The starting design is a nanobody of 112 residues, modelled against a bacterial N-acetyltransferase domain-containing protein.

Target sequence: MQGYRISTAFEEMDLDCIHQFISQSYWAKGVPRDTLDKAIRNSFCFGVFTESNQQIAFARLITDKATFAYLADVFVLPDYRGSGISKWLVSEIVSHADLQGLRRMILATRDAHGLYEQYGFKPIEPAENFMQIWNPNVYQGENQ

Starting nanobody: EVQLVESGGGLVQAGGSLRLSCVASGITFGNKLVAWYRQPPGNERDWVATIIGGSTSYADSVKGRFTVSRDNAKNTLYLQMNSLEPEDTATYYCWDDYHKIWGQGTLVTVSS

The predicted pose of the binder on its target:
Amino acid sequence: MQGYRISTAFEEMDLDCIHQFISQSYWAKGVPRDTLDKAIRNSFCFGVFTESNQQIAFARLITDKATFAYLADVFVLPDYRGSGISKWLVSEIVSHADLQGLRRMILATRDAHGLYEQYGFKPIEPAENFMQIWNPNVYQGENQ
Amino acid sequence: EVQLVESGGGLVQAGGSLRLSCVASGITFGNKLVAWYRQPPGNERDWVATIIGGSTSYADSVKGRFTVSRDNAKNTLYLQMNSLEPEDTATYYCWDDYHKIWGQGTLVTVSS
Repeated sequence: MQGYRISTAFEEMDLDCIHQFISQSYWAKGVPRDTLDKAIRNSFCFGVFTESNQQIAFARLITDKATFAYLADVFVLPDYRGSGISKWLVSEIVSHADLQGLRRMILATRDAHGLYEQYGFKPIEPAENFMQIWNPNVYQGENQ
Repeated sequence: EVQLVESGGGLVQAGGSLRLSCVASGITFGNKLVAWYRQPPGNERDWVATIIGGSTSYADSVKGRFTVSRDNAKNTLYLQMNSLEPEDTATYYCWDDYHKIWGQGTLVTVSS
């Protein structure tokens, strides 16, 4: 995409930018910096950068690059929305050579179903085959 | 040389059906993401349907009327379009997401 580049190099990820955004997100509000740094180190990450090397978008996949991936923490900074960066980022993820041949790639989304359907994501059926232990307040208890 | 060639477009009356084909040469579709898009006259290109692996998905405007499928032995992507409406009038394009290539398009005109 003209004016932007995608990198998967961990060394290029702006951990401050990523934490600042994700810790205010509805899905990970209050995530500790150390927790997110660990998650990023153990994930396959995509960053979108301007020509001046400012990071403006992110995604990460929890994956063995062979059988399964969980796509998480997808964002585009507000000032850069509306130009097709989210679509481009998802396209690069599903087409990435290291992510071919997976039996399953999943994600959770509150309000972006229309974006992900364009790239072949569907609600899980049968949903009951997926089970969770869910701790929605995990980041709040650390302050006690 | 890598090409995607669409065919099967034409003029059809409302309520009718058409089947579009997209044949790939120089690459194979396999289980990778391939999709149909359409560009109505004077408008931007809109997503219609996607197939990736065993998963298919559709834009709300075509759900229940259009079916995307793939025949890997023929290296061909299909779009079965039923119950066509005048609003379906567009040039239809095949997209290979892995190789980042478009077909040249095939025109579908639905008369009222």

The structures and the effect of each change are inferred from computational prediction, not measured. Residues are numbered sequentially along each chain, not by an antibody scheme.

The nanobody sits across two stretches of the target. Along the first, a helix running into a loop, binder Leu33 rests against target Tyr119, framework Trp47 against target Glu117 and Gln118, and binder Ile52 against target Gly120. In CDR2, Thr50, Ser55 and Ser57 hydrogen-bond to the target backbone at Gln118, Gly120 and Glu117 respectively, and the backbone of binder Thr56 bonds to target Lys122. Framework Asp60 lies near the similarly charged target Glu117.

CDR3 covers the second stretch. Its Asp97 and Lys100 hydrogen-bond to target Ser91, the lysine forms a salt bridge with target Glu92, and binder Tyr98 lies against target Ser95 and Gln100. Each round makes a change to the baseline, meaning the best design so far, and is compared with it.

What does Y58F do in CDR2?

It is expected to make little difference, and the baseline stays. Binder Tyr58 only grazes target Glu117, and phenylalanine has no lasting contact with the target. The tyrosine's hydroxyl appears dispensable.

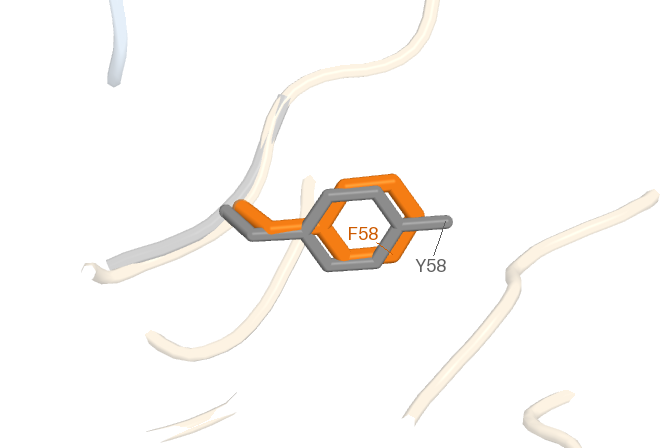
Y58F is shown with the old side chain in gray and the new in orange, with no target residue (blue in other close-ups) near enough to draw. Throughout, dashed lines are the polar contacts of just the one model drawn; the discussion ignores those that don't recur across predictions.

What about Y58H at the same position?

This change is expected neither to help nor to hurt, so Tyr58 remains. The smaller, more polar histidine ring also finds no steady partner, which suggests that the position lies at the margin of the interface.

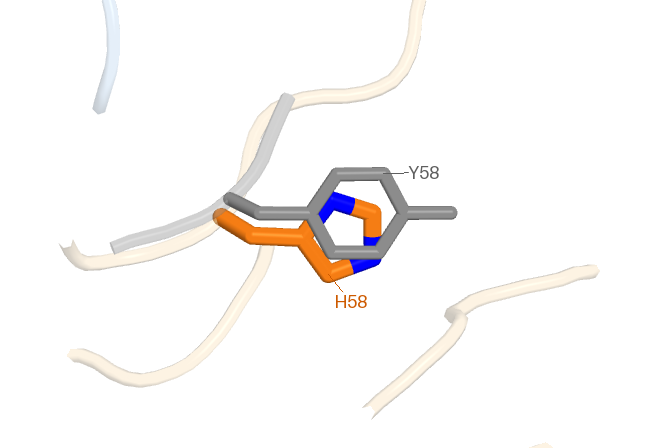
Y58H is shown close up, with no target residue within drawing range.

How does S55N fare?

No real effect is expected, and it is not carried forward. Binder Ser55 hydrogen-bonds to the backbone of target Gly120, whereas asparagine holds no consistent contact. That bond seems to contribute little.

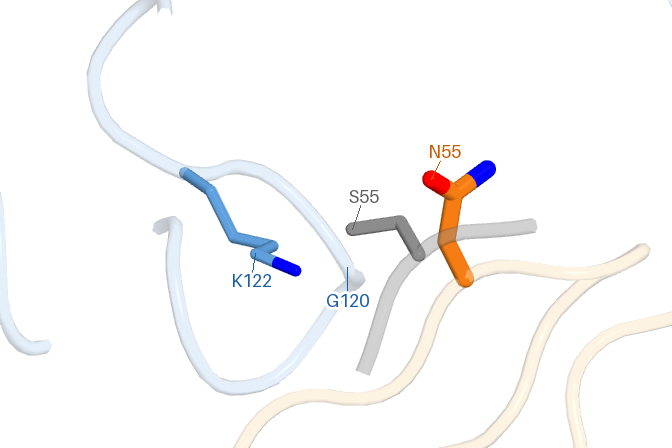
S55N is shown beside target Gly120 and Lys122.

What happens when S57D puts an acid in CDR2?

It is expected to hurt, and serine stays. Binder Ser57 lies against target Glu117 and bonds to its backbone. Aspartate gives this up and leans on target Lys122, while binder Ser55 loses its bond to target Gly120. A likely reason is that a carboxylate cannot donate a hydrogen bond to a backbone carbonyl, and the nearby glutamate may also repel it.

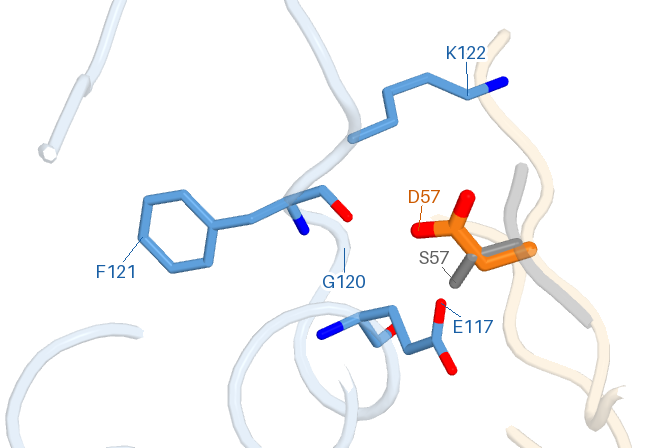
S57D is shown with target Glu117, Gly120, Phe121 and Lys122.

How does CDR1 respond to L33F?

The change is expected to hurt and is dropped. Binder Leu33 nestles against target Tyr119, but the phenylalanine variant cannot be placed reliably on the target. The larger, rigid ring may fit poorly, though there are no dependable new contacts to confirm this.

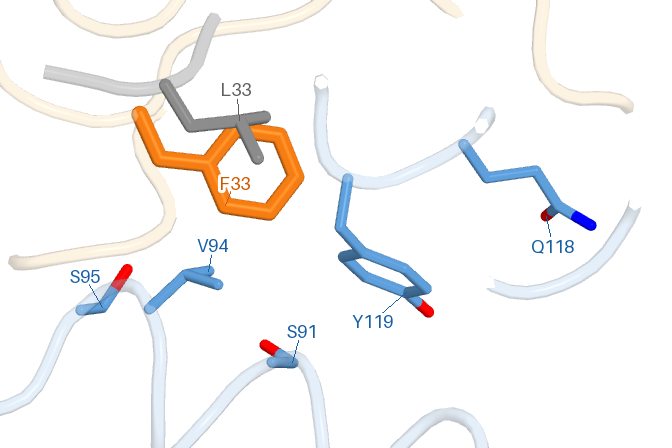
L33F is shown among target Ser91, Val94, Ser95, Gln118 and Tyr119.

And L33E?

This one is expected to hurt badly, so Leu33 stays. Again no trustworthy arrangement of the complex emerges. Glutamate would put a charge where leucine offers a nonpolar surface to target Tyr119, and burying a charge is costly. Together, the two changes suggest that both shape and hydrophobicity matter here.

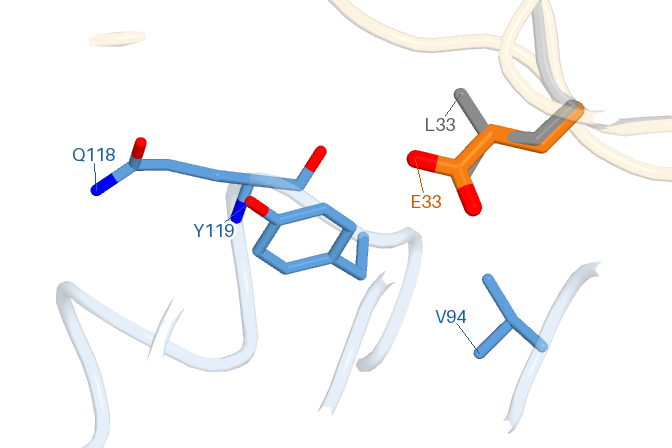
L33E is overlaid on the earlier design's pose, near target Val94, Gln118 and Tyr119.

What does Y98T do in CDR3?

It is expected to be about neutral, and the baseline keeps its tyrosine. Binder Tyr98 lies against target Ser95 and Gln100, while the much shorter threonine has no persistent contact. The ring's packing can apparently be given up at little cost.

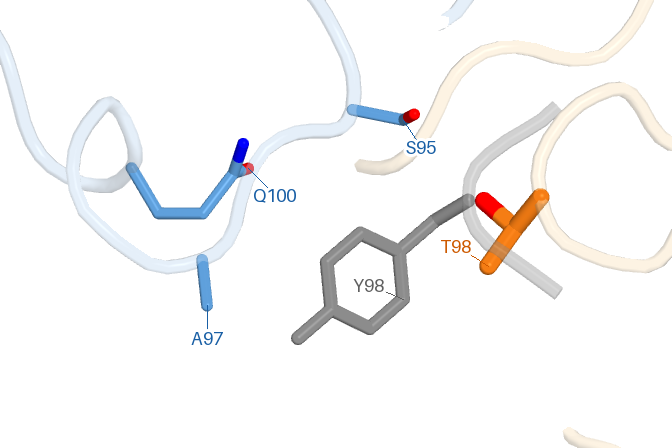
Y98T is shown with target Ser95, Ala97 and Gln100.

What comes of I52Y in CDR2?

It is expected to help, and it joins the baseline. Binder Ile52 rests on target Gly120, whereas tyrosine reaches target Val94, lying against it and hydrogen-bonding to its backbone. The gain plausibly comes from a long ring with a polar tip, which lets CDR2 touch the helix that CDR3 already holds.

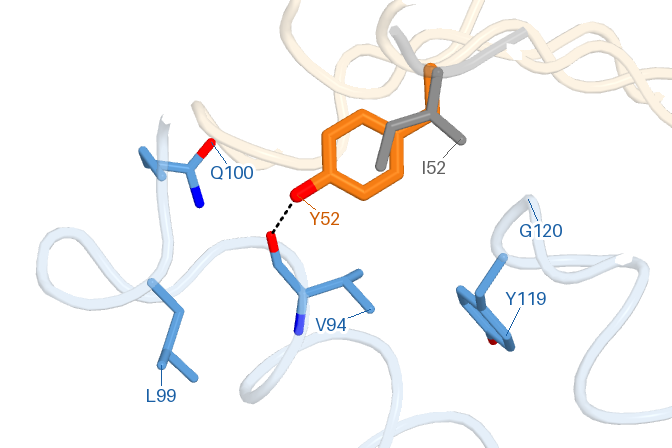
I52Y is shown among target Val94, Leu99, Gln100, Tyr119 and Gly120.

With binder Tyr52 in place, how does D97E fare?

Little change is expected, so aspartate stays. In this baseline, binder Asp97 both touches and hydrogen-bonds to target Ser91. The longer glutamate does the same and also reaches target Val94 and Tyr119, but the added contact brings no evident benefit.

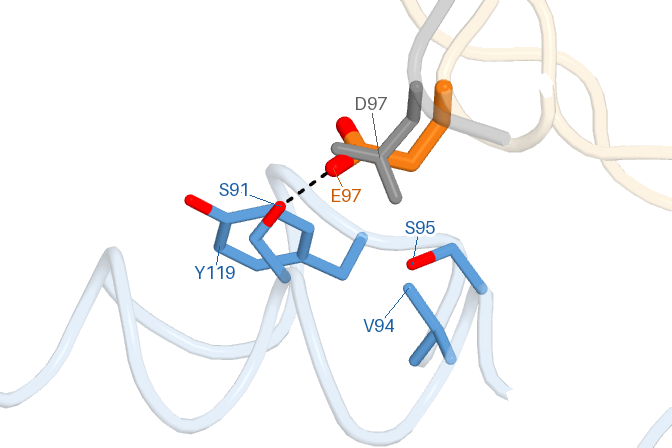
D97E is shown with target Ser91, Val94, Ser95 and Tyr119.

What follows from Y52T?

It is expected to hurt, and Tyr52 is retained. Threonine loses the hydrogen bond and packing at target Val94 and only brushes target Tyr119 and Gly120. Binder Thr50 gains contact with target Tyr119, without making up the difference. A hydroxyl alone seems insufficient here unless the side chain can carry it to the helix.

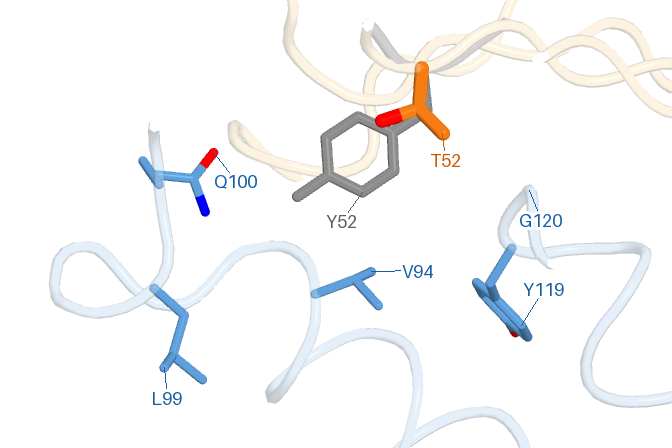
Y52T is shown among target Val94, Leu99, Gln100, Tyr119 and Gly120.

How does Y98M compare?

Methionine is expected to hurt and is set aside. It touches target Ser95 and Gln100 just as binder Tyr98 does. The contacts do not explain this result, especially as threonine loses them without penalty on the earlier baseline.

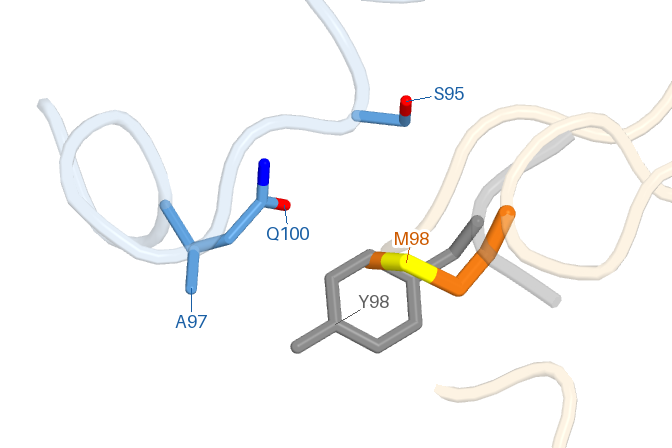
Y98M is shown beside target Ser95, Ala97 and Gln100.

What is the effect of D97S?

The change is expected to hurt, so Asp97 stays. Serine loses the hydrogen bond to target Ser91 and merely skims that residue and target Val94 and Ser95. Binder Lys100 also loses hydrogen bonds it makes in the baseline to target Ser91 and Ser95, although binder Tyr98 picks up contact with target Ala97. Since aspartate and glutamate both serve, an acid here may engage the helix while helping to position the binder's lysine.

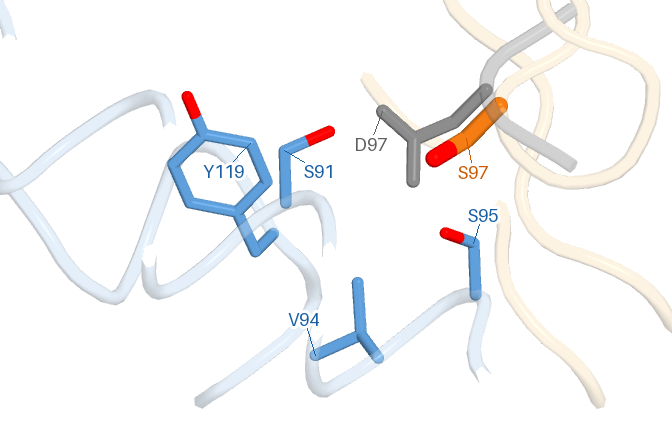
D97S is shown with target Ser91, Val94, Ser95 and Tyr119.

What does S57N do?

It is expected to help, and the baseline becomes I52Y/S57N. Asparagine keeps serine's hydrogen bond to the backbone of target Glu117, adds another to the backbone of target Phe121, and settles against target Glu117 and Lys122. Its neutral amide can both donate and accept hydrogen bonds, which probably suits this exposed backbone. Nearby, binder Tyr52 shifts its packing from target Val94 to Gly120 while keeping its hydrogen bond, and binder Ser55 loses its bond to target Gly120.

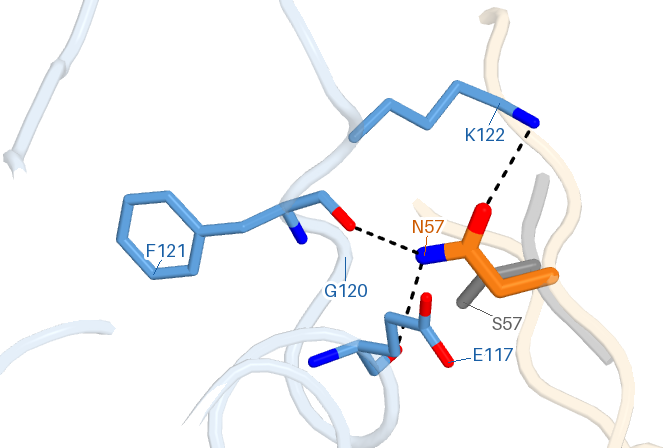
S57N is shown with target Glu117, Gly120, Phe121 and Lys122.

What happens when N57R brings a positive charge to that spot?

It is expected to hurt severely and is not kept. Where binder Asn57 bonds to the backbone of target Glu117 and Phe121, the arginine variant has no reliable placement at all. Pairing with the glutamate might look attractive, but arginine is probably too long for this site, and target Lys122 may repel it.

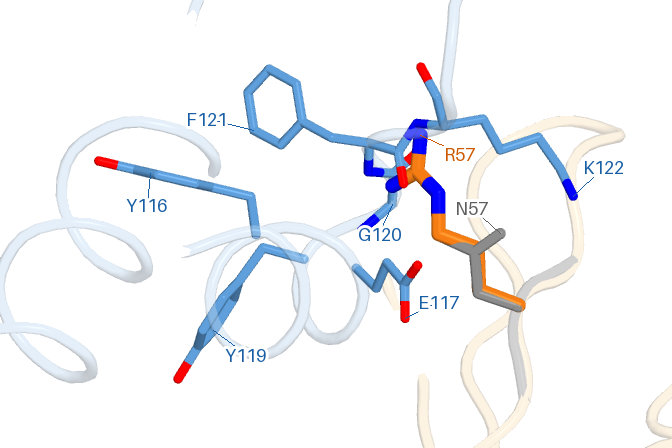
N57R is overlaid on the earlier design's pose, near target residues including Glu117, Phe121 and Lys122.

How does the charge reversal K100E play out in CDR3?

It is expected to hurt a great deal, and lysine stays. In the baseline, binder Lys100 hydrogen-bonds to target Ser95 and to both the side chain and backbone of target Ser91, and it forms the salt bridge with target Glu92. The variant's position on the target is uncertain. Glutamate cannot donate those bonds and would face a like charge, which likely accounts for the loss.

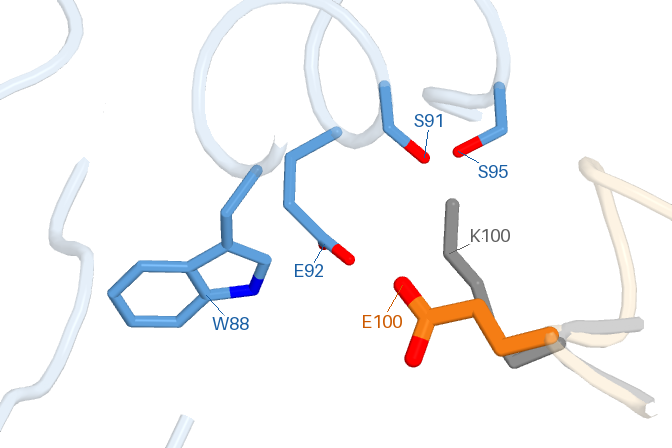
K100E is overlaid on the earlier design's pose, near target Trp88, Ser91, Glu92 and Ser95.

Back in CDR2, what about N57K?

Lysine is expected to hurt greatly, leaving the baseline as it is. The prediction offers no dependable complex from which to read new contacts. Like arginine, lysine is long and positive, and it probably cannot reproduce the short amide's bonds to the target backbone.

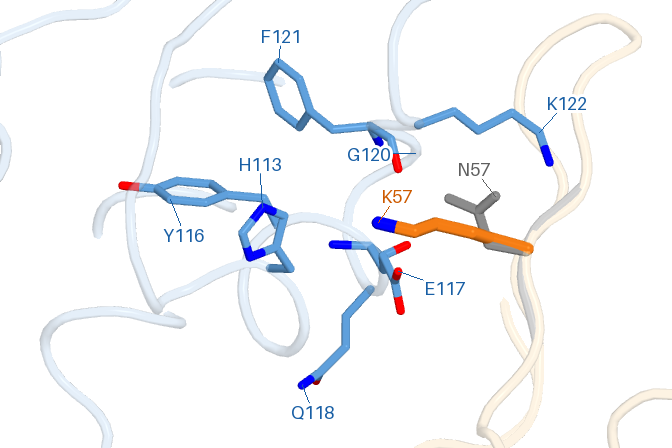
N57K is overlaid on the earlier design's pose, near target residues including Glu117, Gly120, Phe121 and Lys122.

How does N57L fare?

This change is expected to hurt sharply, and Asn57 remains. The variant cannot be positioned with any assurance. Leucine is close to asparagine in size and is uncharged, but its side chain cannot hydrogen-bond to target Glu117 or Phe121. This suggests that the site needs polarity as well as a compact shape.

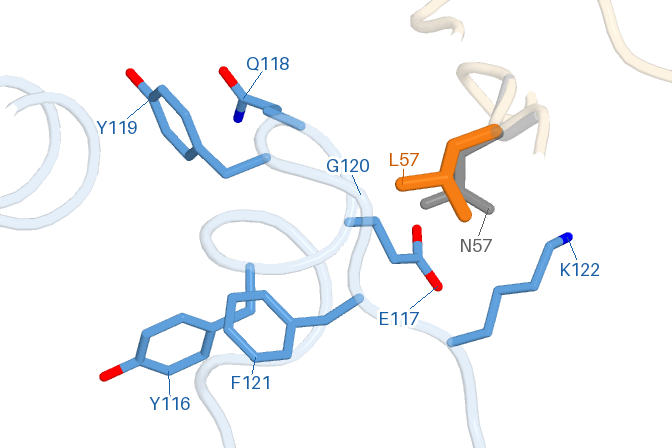
N57L is overlaid on the earlier design's pose, near target residues including Glu117, Tyr119, Phe121 and Lys122.

The best design overall carries I52Y/S57N. Together these changes are expected to help greatly relative to the start, and the predicted interface is moderately confident.

Final nanobody: EVQLVESGGGLVQAGGSLRLSCVASGITFGNKLVAWYRQPPGNERDWVATIYGGSTNYADSVKGRFTVSRDNAKNTLYLQMNSLEPEDTATYYCWDDYHKIWGQGTLVTVSS

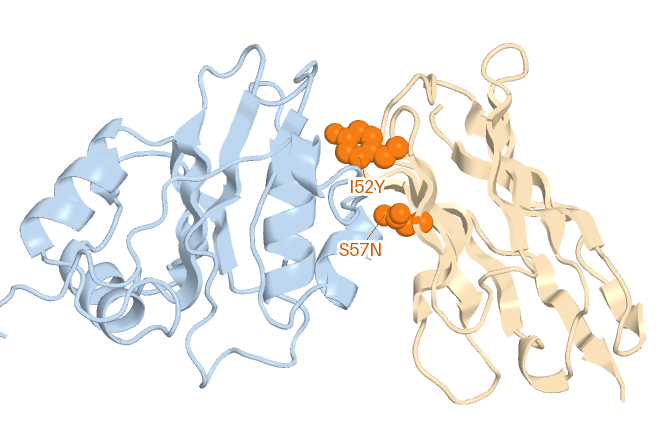
The final complex is shown with the target in pale blue, the binder in pale orange and the I52Y/S57N side chains as orange spheres.

What, then, does this target want from a binder?

The predictions favor CDR2 side chains that hydrogen-bond to the target's backbone. At binder position 52, that means a tyrosine long enough to reach target Val94. At binder position 57, it means a compact, neutral, polar residue, with asparagine the best of those tried because it appears to link target Glu117 and Phe121. In CDR3, the predictions favor an acid at position 97 beside target Ser91 and a lysine at position 100 facing target Glu92, and in CDR1, a leucine at position 33 against target Tyr119. Binder Lys32, Trp47, Thr50 and Thr56 also contact the target in the final model, but no round tests them.

Binder positions 55 and 58 tolerate the changes tried, and position 98 accepts threonine but not methionine. The predictions weigh against threonine at binder position 52, serine at 97, aspartate at 57 and phenylalanine at 33. They weigh most heavily against glutamate at 33 or 100, and against a long positive or a nonpolar side chain at 57.